A methionine lies among leucines on a helical face of the bacterial flagellar secretion chaperone FliS, forming a nonpolar patch with lysine, arginine and glutamate side chains around it. This face was the target of a 93-residue minibinder. All structures and outcomes described here were predicted by computation, and none came from an assay.

Target sequence: MMAATNHKQFDAYKNTEISTANQGKLIIMLYDGAIRFLRLAVENMDPRSYDVVNTNIIKAQDIITELMLSLNMEEGGEIAENLFNIYAYLKKRLLEANIAKDVATVDEVLKLLGDLRSAWEEVSQKEAGRPQAAATELRSQGASFSIQG

Starting binder: SDLLDELDELIERVVEKKEEAKKEDNEEKKKEIVKELEEILKEARELLEEVEEEIDENEDDDDDEEEKEELKKIRQVLRLLIALIKIFIDDLQ

Here is the predicted structure of the unmutated complex.
Amino acid sequence: MMAATNHKQFDAYKNTEISTANQGKLIIMLYDGAIRFLRLAVENMDPRSYDVVNTNIIKAQDIITELMLSLNMEEGGEIAENLFNIYAYLKKRLLEANIAKDVATVDEVLKLLGDLRSAWEEVSQKEAGRPQAAATELRSQGASFSIQG
Amino acid sequence: SDLLDELDELIERVVEKKEEAKKEDNEEKKKEIVKELEEILKEARELLEEVEEEIDENEDDDDDEEEKEELKKIRQVLRLLIALIKIFIDDLQ
Repeated sequence: MMAATNHKQFDAYKNTEISTANQGKLIIMLYDGAIRFLRLAVENMDPRSYDVVNTNIIKAQDIITELMLSLNMEEGGEIAENLFNIYAYLKKRLLEANIAKDVATVDEVLKLLGDLRSAWEEVSQKEAGRPQAAATELRSQGASFSIQG
Repeated sequence: SDLLDELDELIERVVEKKEEAKKEDNEEKKKEIVKELEEILKEARELLEEVEEEIDENEDDDDDEEEKEELKKIRQVLRLLIALIKIFIDDLQ
């Protein structure tokens, strides 16, 4: 009953919102890091620099793992589960891209990460960066994405 | 709580160093930023250890479920912060 909890939950969220507002900043910066690593991988997609590709894709996957571990699966419900599945999908696609050395697959992940980052930034401007709101924004865009969503 | 205040301060210090690094081309000043980030990293790890000890001490206390959940949230954010600091240090070197 989201509407029935608006006022009391916002008082509890004030204490969580201070931590959540700073968490939102961290999440956006982690997205920027993952995006930067994947852009480096694309820029170095050449047999002479596949070690750079491997390293940077793994670094991006590690960031996505930390984002997965930060999800509150007990209180986040369907939204947290959807984000978890999206992150798992991204890691799987990156593994496939790394094995195949496939720029197009890295670019697909880059686009999805960019969309997620934009949703997080939009939520941060309104509600201090709650993960549930970002998942809702991405889910409303899910019909335009080619992920299983 | 005191732990949450310490976490927020650490996050703000990391944000400040990221903004300083964006503007910096001088290698000597970049090394100073790295040194400060390493200090923040050490403090974050010490805070994480403290939080983990508090979680262990409260594991058998059924009366403090709300405190246990707050501690677990602080732990999660600290793990994110530590990961971010490591990324920044790697980027500046």

The binder met FliS through its first and third helices. Each step was compared with the incumbent, the best design up to that point. Substituted residues always belong to the binder.

## Step 1: Position 12

Glu12→Pro replaced a first-helix residue that formed a salt bridge with target Lys25. Predicted binding was reduced. Proline made no stable contact with FliS, and the cost probably reflected the lost charge pair, perhaps compounded by proline's tendency to disrupt helices.

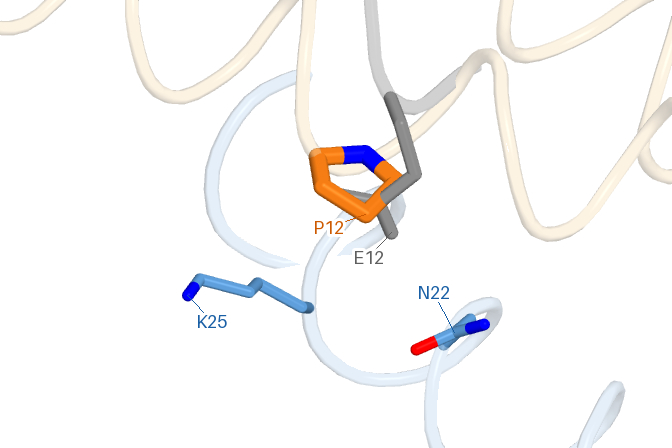
Glu12→Pro near target Asn22 and Lys25, with the old side chain in gray, the new one in orange and target residues in blue. Only one of the repeated predictions is pictured each time, with dashes for its possible hydrogen bonds; a bond that most other predictions lack is treated as absent in the text.

## Step 2: Positions 69 and 84

Glu69→Asn and Leu84→Ile both lay in the third helix. Glu69 had sat near the like-charged target Glu75, and Leu84 against target Met29 and Leu30. The pair ranked worse. Asn69 had no lasting contact, Ile84 exchanged Met29 for Leu26, and the binder shifted on the target. Altered packing may have outweighed any relief of repulsion, although neither substitution was tested alone.

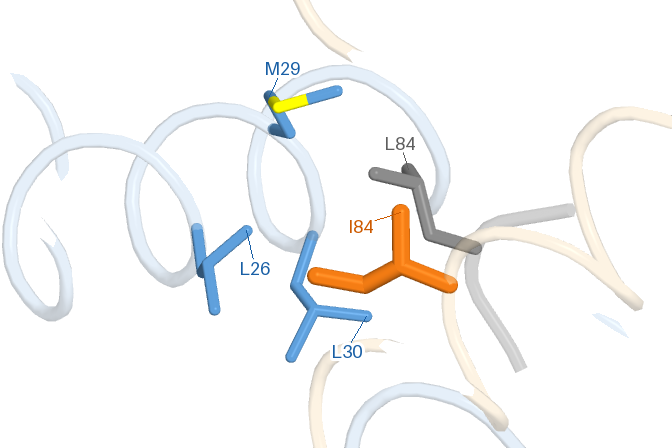
Leu84→Ile with target Leu26, Met29 and Leu30.

## Step 3: Positions 8 and 12

Asp8→Glu and Glu12→Arg changed a hydrogen-bond partner of target Asn22 and the salt-bridge partner of target Lys25. The modelled interface deteriorated. Glu8 rested on Ile18 instead and Arg12 found no partner, although binder Gln76 gained a hydrogen bond to the backbone of target Ser70. As with proline, losing the attraction to Lys25 was a plausible cause.

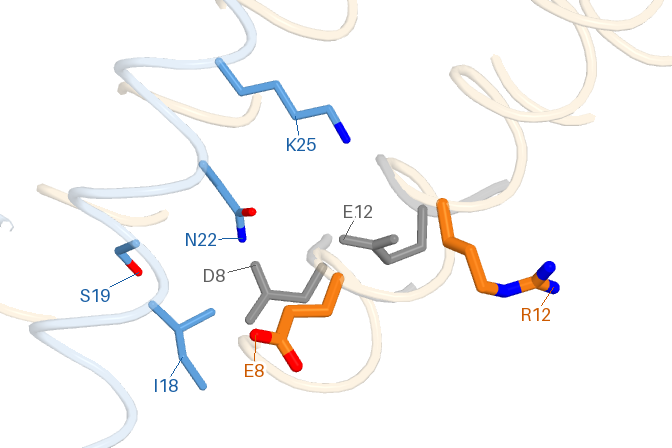
Asp8→Glu and Glu12→Arg with target Ile18, Ser19, Asn22 and Lys25.

## Step 4: Positions 76 and 88

Gln76→Thr was combined with Phe88→Ala in the third helix. The glutamine had only grazed target Leu69, Ser70 and Leu71, whereas the phenylalanine lay against Met29. This was computed to be strongly unfavorable. Thr76 settled against Ser70, but Ala88 lost hold of Met29. Uncovering the methionine seemed the likelier source of the penalty, though both substitutions may have contributed.

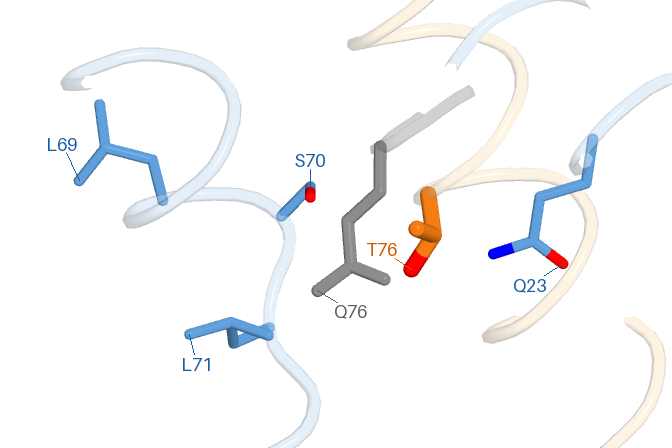
Gln76→Thr with target Gln23, Leu69, Ser70 and Leu71.

## Step 5: Position 3

Leu3→Tyr altered a first-helix residue with no persistent target contact. Predicted binding was essentially unchanged, and the incumbent was retained. The tyrosine was equally disengaged, so its ring presumably had nothing to contribute.

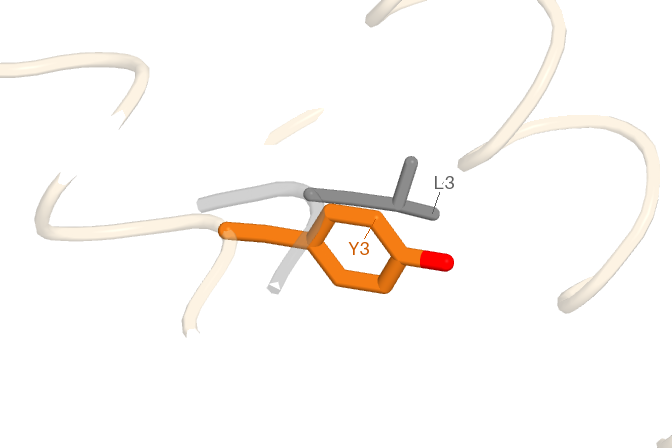
Leu3→Tyr, with no target residue near enough to be drawn.

## Step 6: Position 69

Glu69→Asp shortened the acidic side chain near target Glu75. The substitution was predicted to be harmless but brought no gain. Aspartate kept the negative charge close to Glu75, probably leaving the electrostatics much as before.

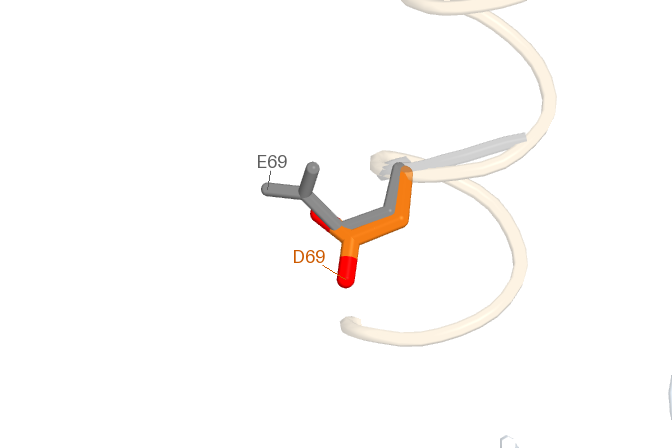
Glu69→Asp, with the old binder overlaid on the new pose and no target residue within drawing range.

## Step 7: Position 88

Phe88→Leu put a smaller nonpolar residue in place of the ring touching target Met29. The design ranked worse. Like alanine, leucine failed to maintain that contact, suggesting that reaching the methionine from here required more than hydrophobicity. Aromatic rings often pair well with methionine sulfur.

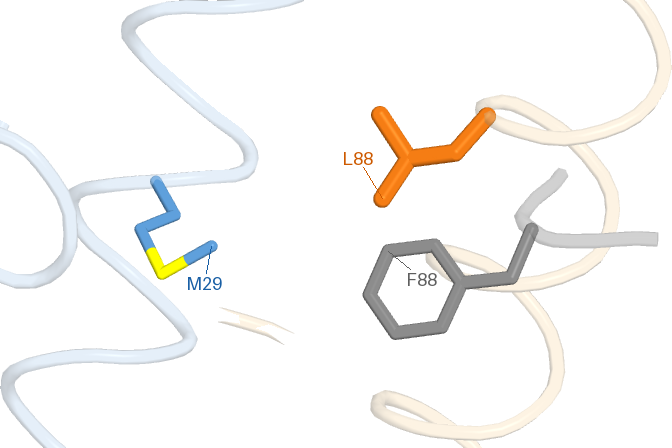
Phe88→Leu with target Met29.

## Step 8: Positions 69 and 91

Glu69→Gln and Asp91→Ser neutralized two third-helix acids, one near target Glu75 and the other in a salt bridge with target Arg36. Together they were predicted to be harmful. Gln69 formed a hydrogen bond with Glu74, but Ser91 scarcely reached Arg36. The new bond may have been too little compensation for the lost bridge.

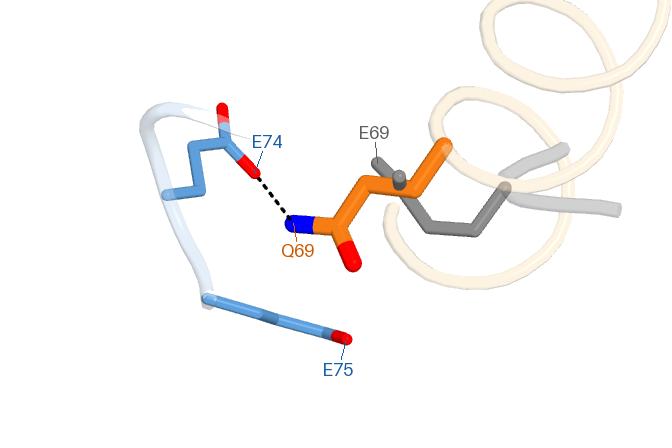
Glu69→Gln with target Glu74 and Glu75.

## Step 9: Position 81

Leu81→Phe enlarged a third-helix residue seated on target Leu26. The modelled interface deteriorated. The ring still touched Leu26, but the salt bridge between binder Asp90 and target Lys59 disappeared. The extra bulk may have disturbed the seating of the helix farther along.

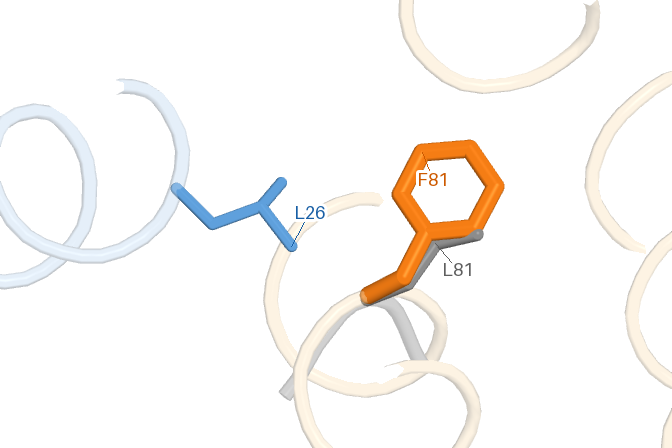
Leu81→Phe with target Leu26.

## Step 10: Position 91

Asp91→Gln, made alone, replaced the acid paired with target Arg36. It was computed to be unfavorable. Glutamine lay against Arg36 and Phe37, but contact from a flexible, polar side chain apparently did not repay the loss of the charge pair.

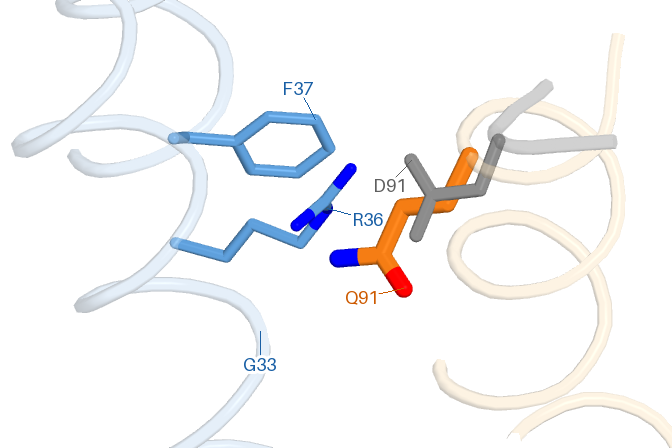
Asp91→Gln with target Gly33, Arg36 and Phe37.

## Step 11: Position 81

Leu81→Lys introduced a charge where leucine had met target Leu26. Predicted binding fell. Lysine still touched Leu26, but the binder moved, separating its Ile11 from target Asn22 and its Leu84 from target Leu30. Taken with the phenylalanine result, this suggested a need for a nonpolar side chain of moderate size.

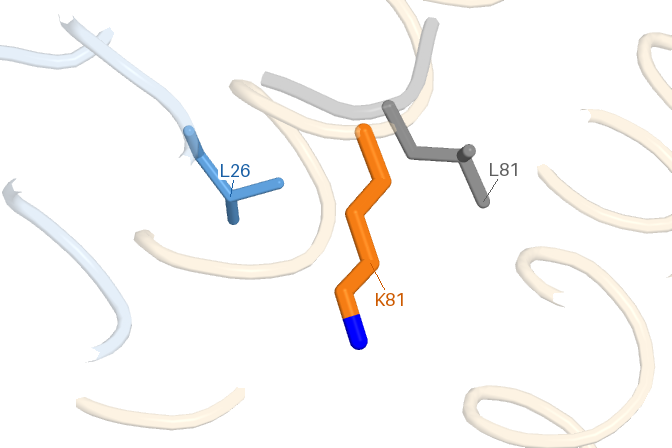
Leu81→Lys with target Leu26, the old binder overlaid on the new pose.

## Step 12: Positions 15 and 84

Val15→Phe in the first helix accompanied Leu84→Val in the third. Both original residues had touched target Met29, and Leu84 had also touched Leu30. Predicted binding was greatly improved, and this design became the incumbent.

Phe15 spread across Lys25, Leu26 and Met29, while Val84 added Leu26 to the leucine's former partners. Binder Gln76 gained a hydrogen bond to the Ser70 backbone, and binder Asp91 now leaned on Arg36 as well as pairing with its charge. A larger residue on one helix and a smaller one on the other may have fitted the nonpolar patch more closely, but their separate shares remained unknown.

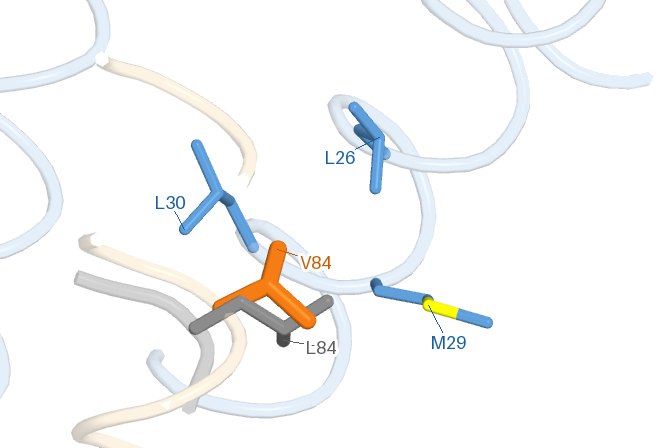
Leu84→Val with target Leu26, Met29 and Leu30.

## Step 13: Position 15

Phe15→Leu replaced the ring lying over target Lys25, Leu26 and Met29. It ranked worse than the new incumbent. Leucine reached only Met29, as the original valine had, and binder Asp91 lost its packing against Arg36. The breadth of the ring therefore appeared to matter.

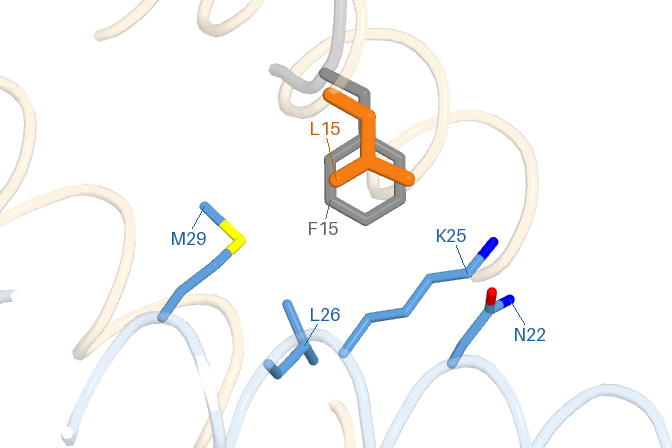
Phe15→Leu with target Asn22, Lys25, Leu26 and Met29.

## Step 14: Positions 84 and 91

Val84→Tyr and Asp91→Tyr replaced the valine on target Leu26, Met29 and Leu30 and the aspartate bridging to Arg36. The modelled interface deteriorated sharply. Neither Tyr84 nor binder Phe15 now reached Leu26, and Tyr91 touched Arg36 without a salt bridge. Crowding at position 84 was a reasonable explanation, but the two effects could not be separated.

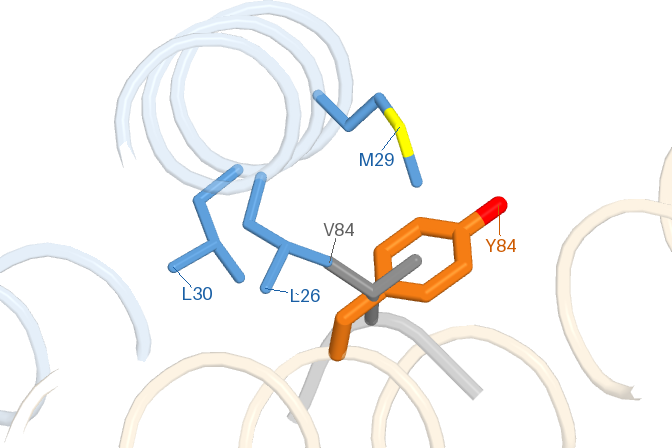
Val84→Tyr with target Leu26, Met29 and Leu30.

## Step 15: Position 91

Asp91→Phe changed the residue that both rested on and formed a salt bridge with target Arg36. The substitution was predicted to be helpful and was carried forward into a new incumbent. The ring covered Gly33, Arg36 and Phe37. Glycine leaves room on a helix surface, and filling it beside an arginine and another aromatic ring probably outweighed the lost bridge. Serine, glutamine and tyrosine, tried in earlier backgrounds, had not engaged Gly33.

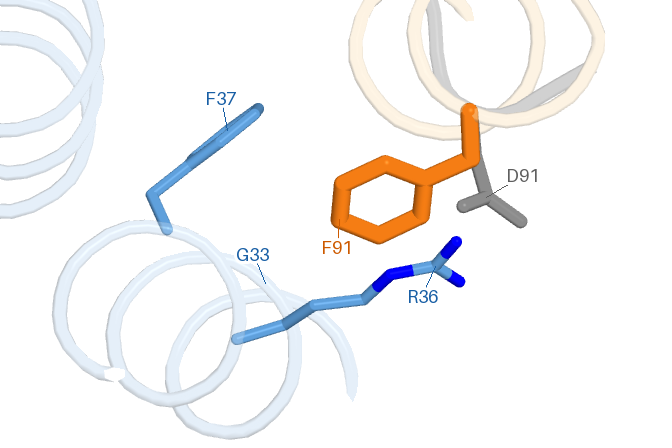
Asp91→Phe with target Gly33, Arg36 and Phe37.

## Step 16: Positions 2 and 8

Asp2→Asn and Asp8→Glu both lay in the first helix. Asp2 had no steady partner, and Asp8 by now only brushed target Ile18 and Asn22. The pair was computed to be neutral and was not kept. Asn2 stayed out of contact, while Glu8 rested on Ile18 and hydrogen-bonded to Asn22. Binder Asp90 lost its packing on target Lys59, so small gains and losses may have cancelled.

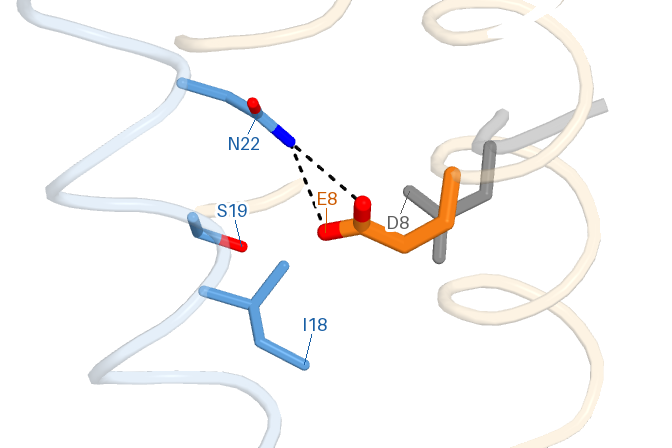
Asp8→Glu with target Ile18, Ser19 and Asn22.

## Step 17: Positions 8 and 67

Asp8→Glu, again replacing the light touch on target Ile18 and Asn22, was paired with Glu67→Lys at a third-helix position without stable target contact. Predicted binding was about the same, and the incumbent stood. Glu8 once more engaged Ile18 and Asn22, while Lys67 found no partner. These peripheral contacts seemed to add little, perhaps because water competes for exposed hydrogen bonds.

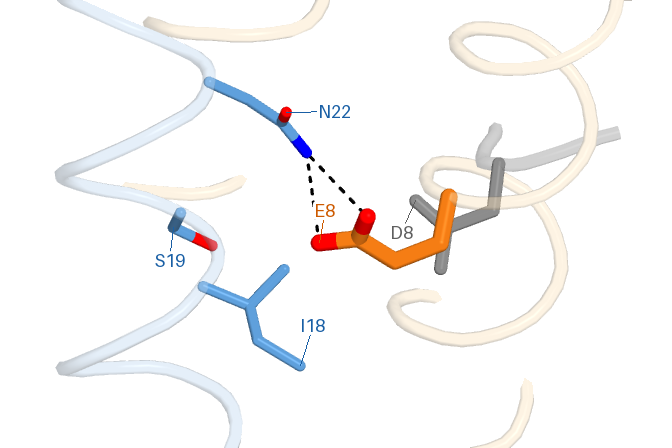
Asp8→Glu, from the design also carrying Glu67→Lys, with target Ile18, Ser19 and Asn22.

## What the predictions favored

The best design was that of step 15, carrying Val15→Phe, Leu84→Val and Asp91→Phe. It ranked far better than the start, and its interface was predicted with confidence.

Final binder: SDLLDELDELIERVFEKKEEAKKEDNEEKKKEIVKELEEILKEARELLEEVEEEIDENEDDDDDEEEKEELKKIRQVLRLLIAVIKIFIDFLQ

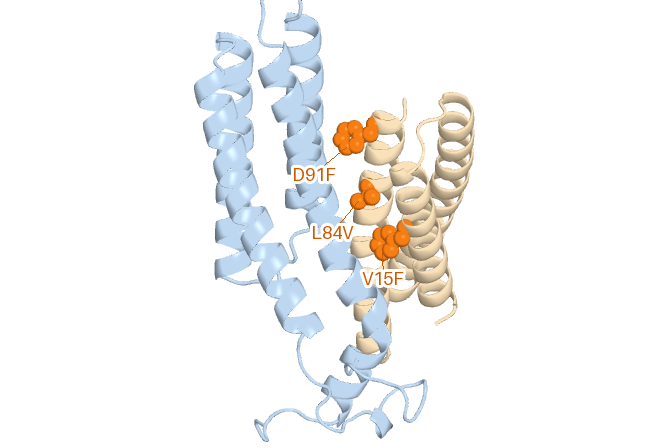
The final complex, with FliS in pale blue, the binder in pale orange and side chains differing from the start as orange spheres.

The predictions favored close nonpolar coverage of target Leu26, Met29 and Leu30. On the binder, this meant a broad ring at position 15, paired with a compact valine at 84, and leucine at 81. A second ring, at 91, suited the surface formed by target Gly33, Arg36 and Phe37. Binder Leu80 and Ile87 extended the packing and Asp90 paired with target Lys59, although these positions were never varied.

In the starting background, the predictions also favored keeping Phe88 and the acidic Glu12, though neither appeared among the final design's contacts. They disfavored smaller residues at 88, leucine in place of Phe15, a ring or positive charge at 81, a neutral polar residue at 91, and the pair of tyrosines at 84 and 91. Substitutions at the margins offered no computed gain, even when they added a hydrogen bond.